A nanobody against an Anaerovibrio cation transporter

An aspartate sits on a helix of our target, beside a leucine and an isoleucine, on a face otherwise rich in lysines. The target is a cation transporter from Anaerovibrio, possibly just one domain of it, and the binder is a nanobody. Nothing here was measured: the structures were computed, and the effect of each edit was inferred from them.

The target sequence: MKKNIKLDGLDCAVCAGKMEDGISKLEGVKSCKISYMSQRMIIDVEDGSYDTVMKSAKKIIHDLEPDVIING

The starting nanobody: QVQLQESGGGLVQAGGSLRLSCAASGRTSRLFYTGWFRKAPGKEREFVAAINFITDRIYYADSVKGRFAFSRDNAKNTVYLQMNSLKPEDTAVYYCVAAVGYSPRPELGEAYVYWGQGTQVTVSS

Co-folded model of the target and the binder:
């Protein structure tokens, strides 16, 4: 299951890279790309894993940039 | 699977120093945290220190802040715990720990699925 999620307020390209790396490591994630320039996350997750994956992904994003708004 | 091998424990006088090492092997690319817990006789396991590999934030128990320093060598998949100004109360078996889940509370033992065999640290008065 592939989703394109807007990440409003990304203001640190290094942080976006760390988000991508951390989210790619989560169990149930097939792939994750975060584009600082487009302010978007493209995430592909195993079926049935989306809610669990997104709970952890949101924690990772907010640990790196607390003010990011995740529209997905 | 991840294997953790501790080294560097021993006997030291109060006020002295020791450096613990923990070498990680296996599928280490999925680790979110590596850290140290300790177990003294008659006490529950106690959090000592950990690093979040995503944020590079290091966490310390209040009882060791300012005395212990956590560091890592990514090329060797090894973390270190420099223990200075040691007290008899620091006597314990020290366990290297690692987590594959992203936990908001790295000080909780249930976050860690991999545990080393432990290394004894004894601080004499």
């Amino acid at each position: 299951m592939k989703k394109n999620i807007k990440l409003d307020g990304l203001d640190c390209a290094v942080c976006a890279g760390k988000m991508e790396d951390g989210i790619s490591k989560l169990e149930g994630v097939k792939s994750c790309k975060i584009s600082y320039m487009s302010q978007r996350m493209i995430i592909d997750v195993e079926d049935g894993s989306y809610d669990t994956v997104m709970k952890s992904a949101k924690k990772i994003i907010h640990d790196l940039e607390p003010d990011v708004i995740i529209n997905g | 699977q991840v294997q953790l091998q501790e080294s560097g424990g021993g006997l030291v006088q109060a006020g002295g120093s020791l450096r613990l090492s923990c070498a990680a092997s296996g599928r280490t690319s999925r680790l979110f945290y590596t850290g140290w817990f300790r177990k003294a006789p008659g006490k529950e396991r106690e959090f000592v220190a950990a690093i979040n590999f995503i944020t590079d934030r290091i966490y310390y128990a209040d009882s060791v802040k300012g005395r212990f320093a956590f560091s890592r060598d990514n090329a060797k998949n090894t973390v270190y715990l420099q223990m200075n100004s040691l007290k008899p109360e620091d006597t314990a078996v020290y366990y290297c720990v690692a987590a594959v889940g992203y936990s908001p509370r790295p000080e909780l033992g249930e976050a860690y699925v991999y545990w080393g065999q432990g290394t004894q640290v004894t601080v004499s008065s």

We number sequentially along each chain, not by an antibody scheme. At the start, the binder's CDR1 placed Arg30 in a salt bridge with target Glu27, and Phe32 against Gly22, Lys25 and Leu26. In CDR2, Ile54 met target Gly22, Thr55 met Asp63 and Leu64, and Asp56 paired with Lys18. In CDR3, Tyr102 lay against target Lys59, Ile60 and Asp63, hydrogen bonding to that aspartate, while Pro104 rested on Lys59. Every design was an edited copy of the best binder so far, which we call the reference.

1. It would seem that p.Leu31Tyr + p.Thr55Ile left predicted affinity lower. Binder position 31 still only grazed target Lys25, and Ile55 lay against target Asp63 and Leu64 as threonine had. These contacts did not explain the loss, and the starting sequence remained the reference.

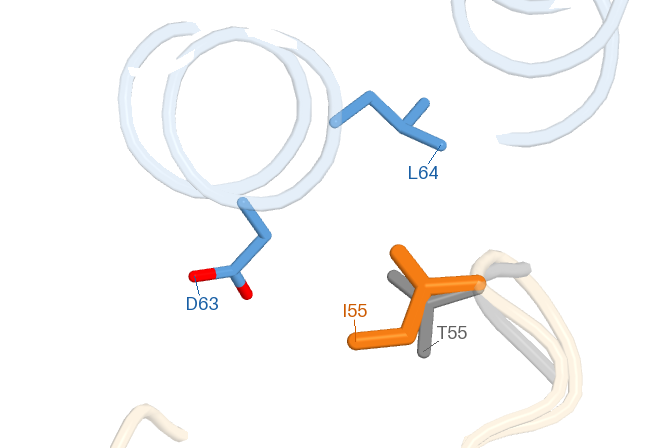
The p.Thr55Ile edit near target Asp63 and Leu64, with the old side chain gray, the new one orange and target residues blue. Dashes in these pictures mark polar contacts in a single prediction; a bond that most other predictions lack is treated as absent in the text.

2. The p.Leu31Trp + p.Ile54Glu + p.Pro104Tyr variant was predicted to engage the target less strongly than the reference. The binder docked differently: Trp31 lost target Lys25, Glu54 lost Gly22, and Tyr104 left Lys59 for Lys25 and Leu26. A charge may have suited the greasy contact at 54 poorly, but no edit could be singled out. None was kept.

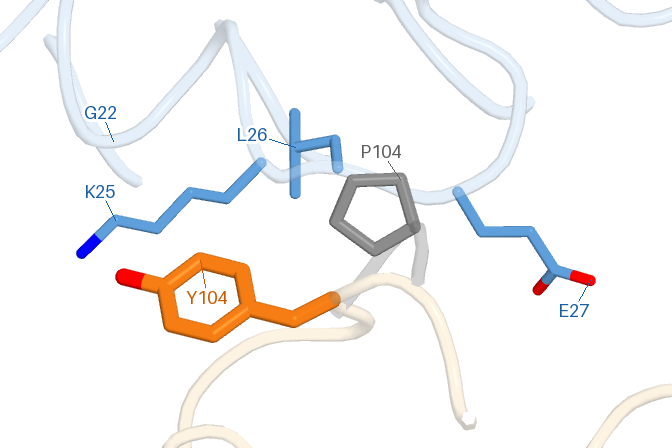
The p.Pro104Tyr edit, with the old binder laid onto the new pose, near target Gly22, Lys25, Leu26 and Glu27.

3. Next came p.Pro104Thr: a better binder, by prediction. Threonine rested against target Lys59 just as proline had, so no new contact accounted for the gain. Removing the proline ring may have let CDR3 settle more comfortably. This became the reference.

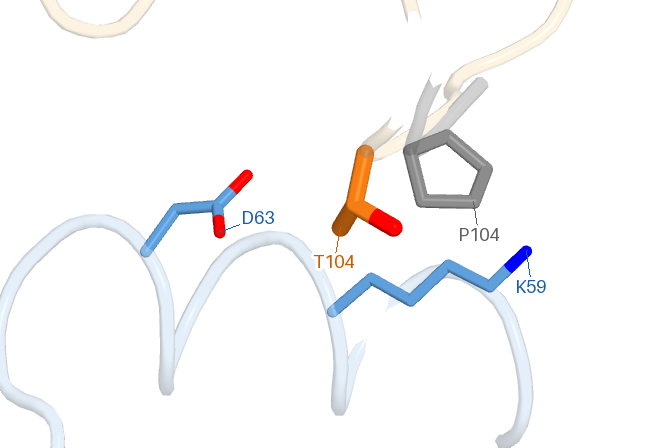
The p.Pro104Thr edit near target Lys59 and Asp63.

4. With p.Arg30Lys + p.Ser103Asp + p.Val113Asn, the modelled hold on the target tightened. Arg30, by then hydrogen bonded to the backbone of target Lys25, gave way to a lysine that merely brushed it. Asp103 came within reach of target Ser56, while position 113 stayed off the interface. Binder Ile54 gained target Leu64, and binder Asp56 lost its salt bridge to Lys18. An acid plausibly suited this lysine-rich face, though the credit was shared. All three edits were carried forward.

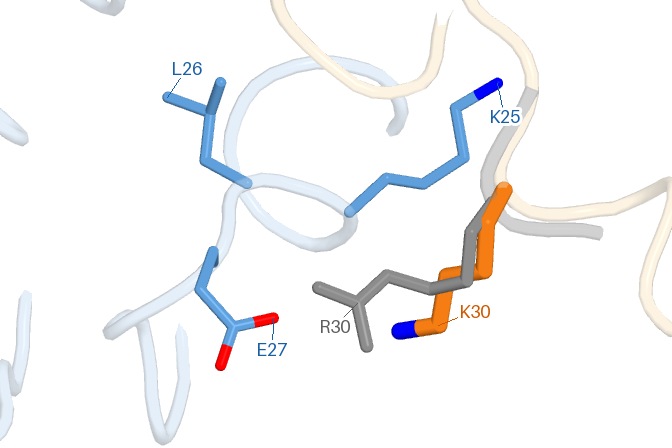
The p.Arg30Lys edit near target Lys25, Leu26 and Glu27.

5. The binder was then modified through p.Ser29Gln + p.Tyr102Trp, and its predicted affinity fell sharply. Trp102 preserved the tyrosine's contacts, and Gln29 gained a backbone hydrogen bond to target Lys25, but binder Leu31 lost its own. Binder Ile54 left target Leu64 for Lys18, Asp21 and Lys25, and Thr55 lost Asp63. Perhaps the larger ring displaced the neighbouring loops. The reference stood.

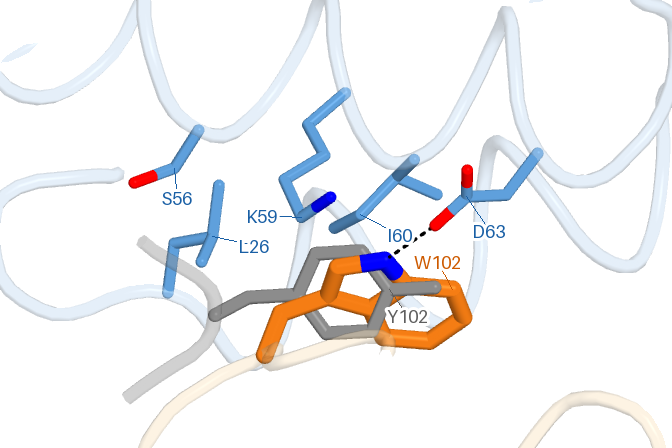
The p.Tyr102Trp edit near target Leu26, Ser56, Lys59, Ile60 and Asp63.

6. It would seem that p.Lys30Ile lowered predicted affinity. The lysine had only skimmed target Lys25, and isoleucine made no lasting contact at all. This CDR1 position apparently preferred a long, flexible, polar side chain to a branched hydrocarbon. Lys30 stayed.

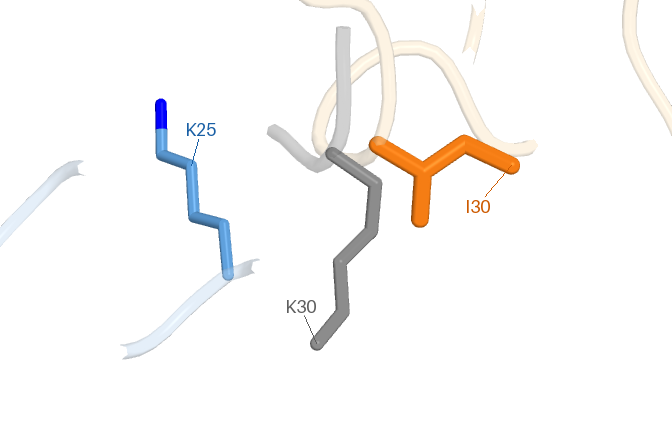
The p.Lys30Ile edit near target Lys25.

7. The p.Tyr33Arg + p.Asp103Asn variant engaged the target less strongly than the reference in the models. Arg33 lost the tyrosine's hydrogen bond to target Lys59, and Asn103 drew away from Ser56. Binder Asp56 regained target Lys18 and binder Arg57 bonded to the backbone of Asp63, without making up the difference. Both edits made the binder more positive near target lysines, a likely liability, and both were dropped.

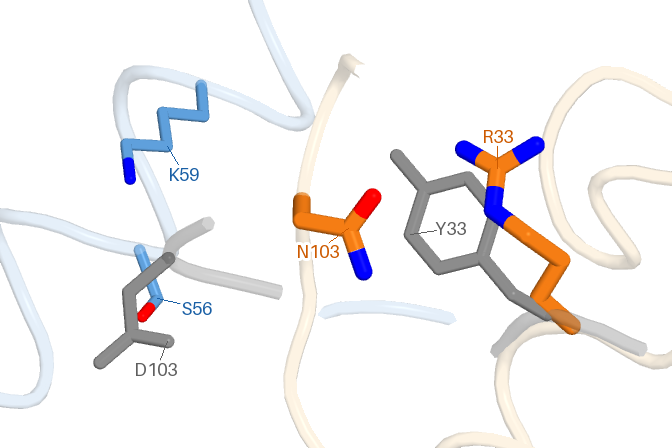
The p.Tyr33Arg + p.Asp103Asn edits near target Ser56 and Lys59.

8. Then p.Leu31Met: essentially no change in predicted binding. Methionine kept leucine's hydrogen bond to target Lys25. That bond used the binder's backbone, which may be why a similar side chain served equally well. The reference kept leucine.

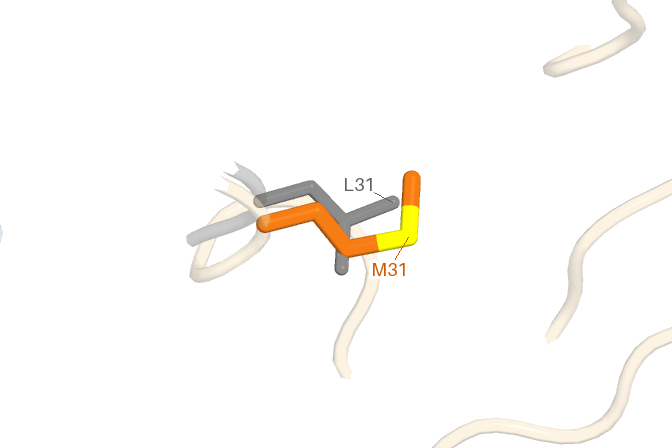
The p.Leu31Met edit, with no target residue close enough to be drawn.

9. With p.Leu31Tyr + p.Tyr102Ser, the predicted hold loosened greatly. No reliable binding arrangement emerged, so there were no new contacts to read. Serine retained a hydroxyl but lacked the ring that had spanned target Lys59, Ile60 and Asp63. That was the likelier culprit, although Tyr31 had also appeared in the weaker design 1. We kept neither edit.

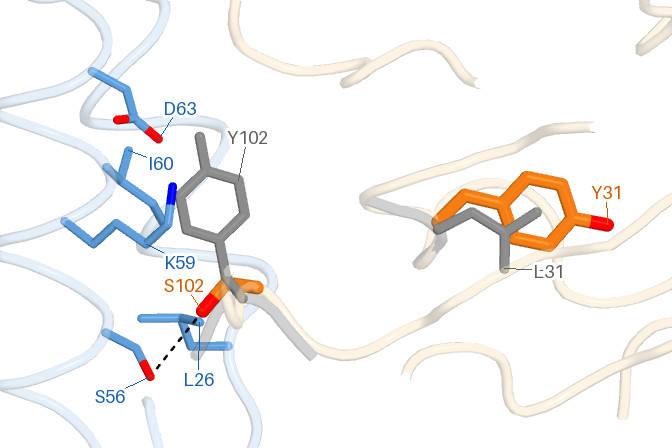
The p.Leu31Tyr + p.Tyr102Ser edits, with target Leu26, Ser56, Lys59, Ile60 and Asp63.

10. Three asparagines entered through p.Ser29Asn + p.Asp56Asn + p.Asp103Asn, and computed affinity fell. Position 29 still grazed target Lys25, but Asn56 and Asn103 lost their light contacts with target Lys18 and Ser56, respectively. Aspartate and asparagine are similar in shape, which pointed to the lost negative charge as a possible cause. The reference was unchanged.

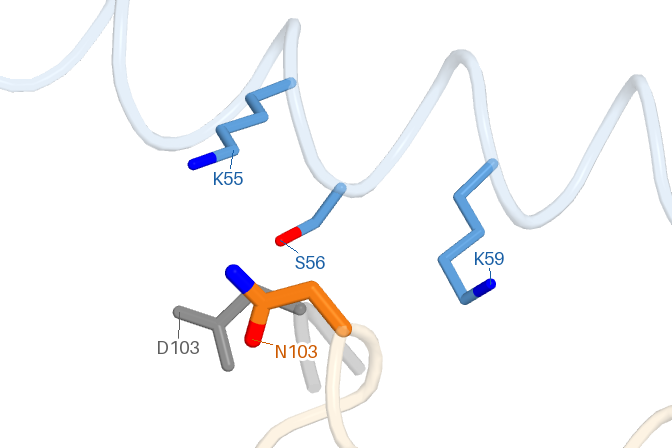
The p.Asp103Asn edit near target Lys55, Ser56 and Lys59.

11. It would seem that p.Ser29Asp + p.Asn52Ser raised predicted affinity. Asp29 touched target Lys25 as lightly as serine had, and Ser52 gave up a faint contact with Asp63. The gains lay elsewhere: binder Ile54 reached target Ile60, and the backbone of Tyr102 bonded to Ser56. Added negative charge, a smaller residue in CDR2, or both may have improved the seating. This became the reference.

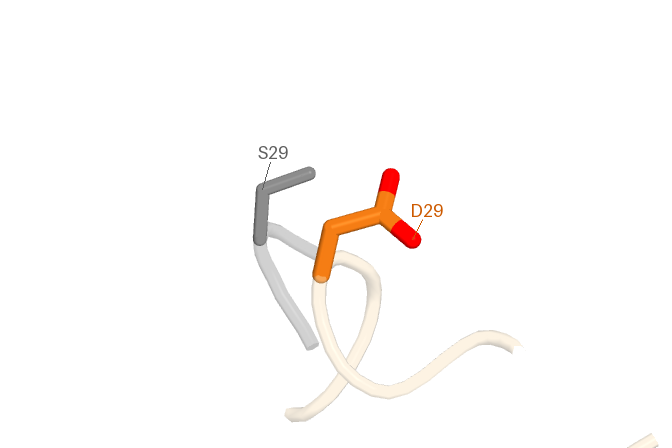
The p.Ser29Asp edit, with no target residue close enough to be drawn.

12. The p.Thr55Tyr + p.Tyr102Gln variant was modelled as engaging far less strongly than the reference. Tyr55 added a hydrogen bond to target Asp63 and retained Leu64, but Gln102 kept none of the old tyrosine's contacts. The binder shifted, with Asp29 and Lys30 closing on target Lys25 and Ile54 trading Ile60 for Asp21. Binder Leu31 and Tyr33 lost their hydrogen bonds too. A tyrosine at 55 seemed no substitute for one at 102, and the pair was discarded.

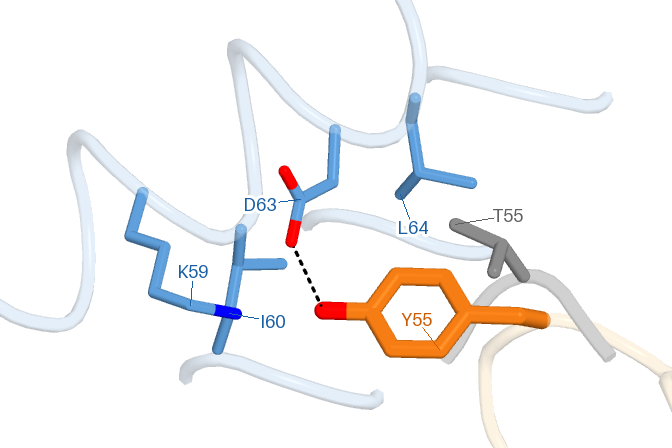
The p.Thr55Tyr edit near target Lys59, Ile60, Asp63 and Leu64.

13. For p.Thr34Met, the prediction was about the same binding. Neither side chain made lasting contact with the target. Binder Lys30 leaned onto target Lys25, and Tyr102 lost its backbone bond to Ser56, with little net effect. Threonine stayed.

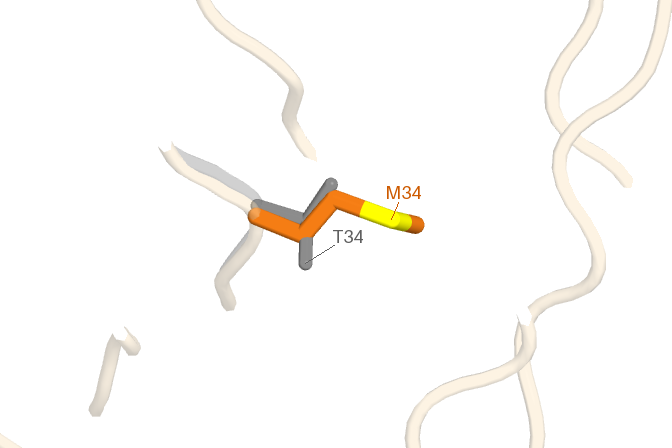
The p.Thr34Met edit, with no target residue close enough to be drawn.

14. With p.Leu31Ile + p.Ser52Asn + p.Gly101Glu, the computed hold loosened. Ile31 kept the backbone bond to target Lys25, Asn52 again brushed Asp63, and Glu101 lost glycine's light contact with Ser56. Binder Ile54 retreated from target Ile60 and Leu64 to Gly22, Tyr33 lost Lys59, and Asp56 paired with Lys18 again. This partly resembled the starting arrangement, and suggested that an extra acid was not enough in itself. The reference stood.

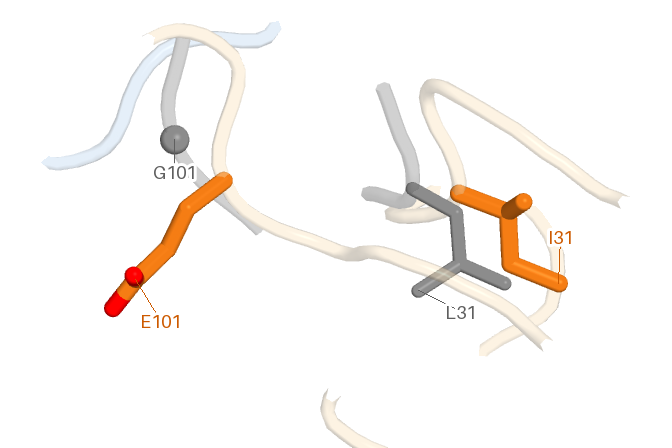
The p.Leu31Ile + p.Gly101Glu edits, with no target residue close enough to be drawn.

15. The binder was altered through p.Asp103Pro, and its predicted affinity fell. Aspartate had rested against target Lys55, whereas proline only grazed Lys59. Binder Tyr33, Ile54 and Tyr102 lost contacts with target Lys59, Ile60 and Ser56, respectively. Lost charge would fit the asparagine designs as well, though proline might also have bent the loop. Asp103 stayed.

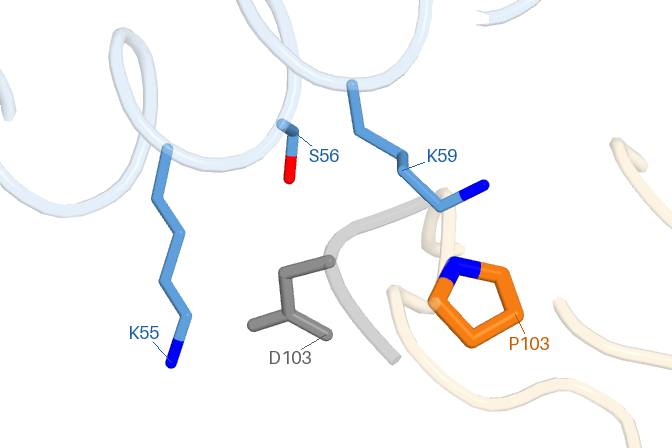
The p.Asp103Pro edit near target Lys55, Ser56 and Lys59.

16. It would seem that p.Leu31Met, made on this newer reference, left predicted affinity about where it was. This time the backbone bond to target Lys25 disappeared, suggesting that it contributed little. Leucine was retained.

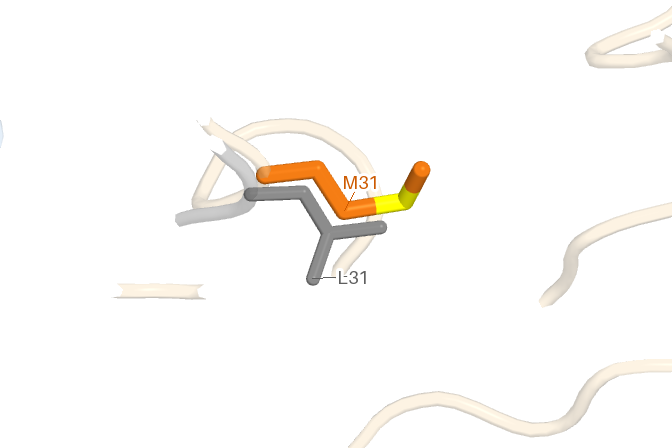
The p.Leu31Met edit, with no target residue near enough to appear.

17. The p.Phe32Tyr + p.Tyr33Gly + p.Ile54Leu variant was predicted to engage far less strongly than the reference. Tyr32 hydrogen bonded to the backbone of target Gly22 and Leu26 but no longer nestled against Leu26. Gly33 lost the bond to target Lys59, while Leu54 preserved the contacts with Ile60 and Leu64. Binder Thr55 lost target Leu64, Tyr102 lost Ser56, and Asp103 lost Lys55. Removing the ring at 33 or burying a hydroxyl at 32 could each have been costly. The edits were dropped.

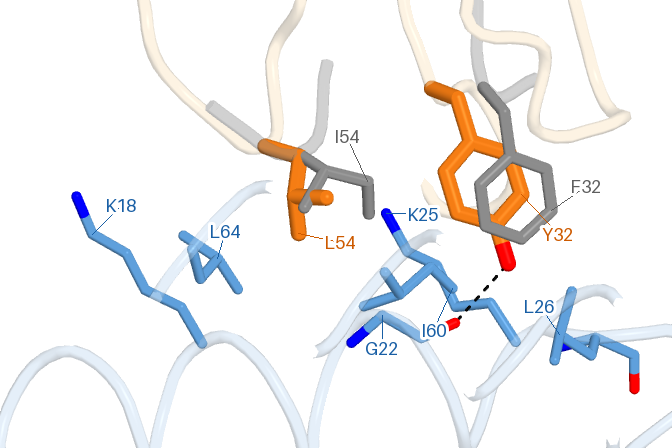
The p.Phe32Tyr + p.Ile54Leu edits near target Lys18, Gly22, Lys25, Leu26, Ile60 and Leu64.

The best overall was design 11, carrying p.Ser29Asp + p.Arg30Lys + p.Asn52Ser + p.Ser103Asp + p.Pro104Thr + p.Val113Asn. It was predicted to bind far better than the start, with a confidently modelled interface.

Its sequence: QVQLQESGGGLVQAGGSLRLSCAASGRTDKLFYTGWFRKAPGKEREFVAAISFITDRIYYADSVKGRFAFSRDNAKNTVYLQMNSLKPEDTAVYYCVAAVGYDTRPELGEAYNYWGQGTQVTVSS

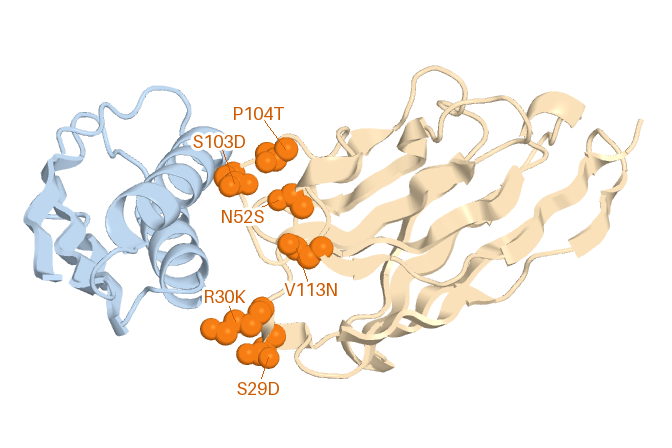
The whole final complex, with the target pale blue, the binder pale orange and side chains that differ from the start as orange spheres.

So what did this target want? The predictions favored Tyr102 across target Lys59, Ile60 and Asp63. Every design replacing it fared far worse, although each carried another edit. Around it they favored Phe32 against target Gly22, Lys25 and Leu26, Tyr33 bonding to Lys59, an aliphatic residue at 54 against Ile60 and Leu64, and Thr55 beside Asp63 and Leu64. These preferences also rested on combined edits.

Single edits favored threonine over proline at binder position 104, lysine over isoleucine at 30, and aspartate over proline at 103, beside target Lys55. Methionine was tolerated at 31 and 34, while Asp29 and Ser52 were favored as a pair. The predictions argued against removing the binder's acids or adding positive charge near target Lys59, and against trading the fit on Ile60 and Leu64 for an extra hydrogen bond or the salt bridge to Lys18.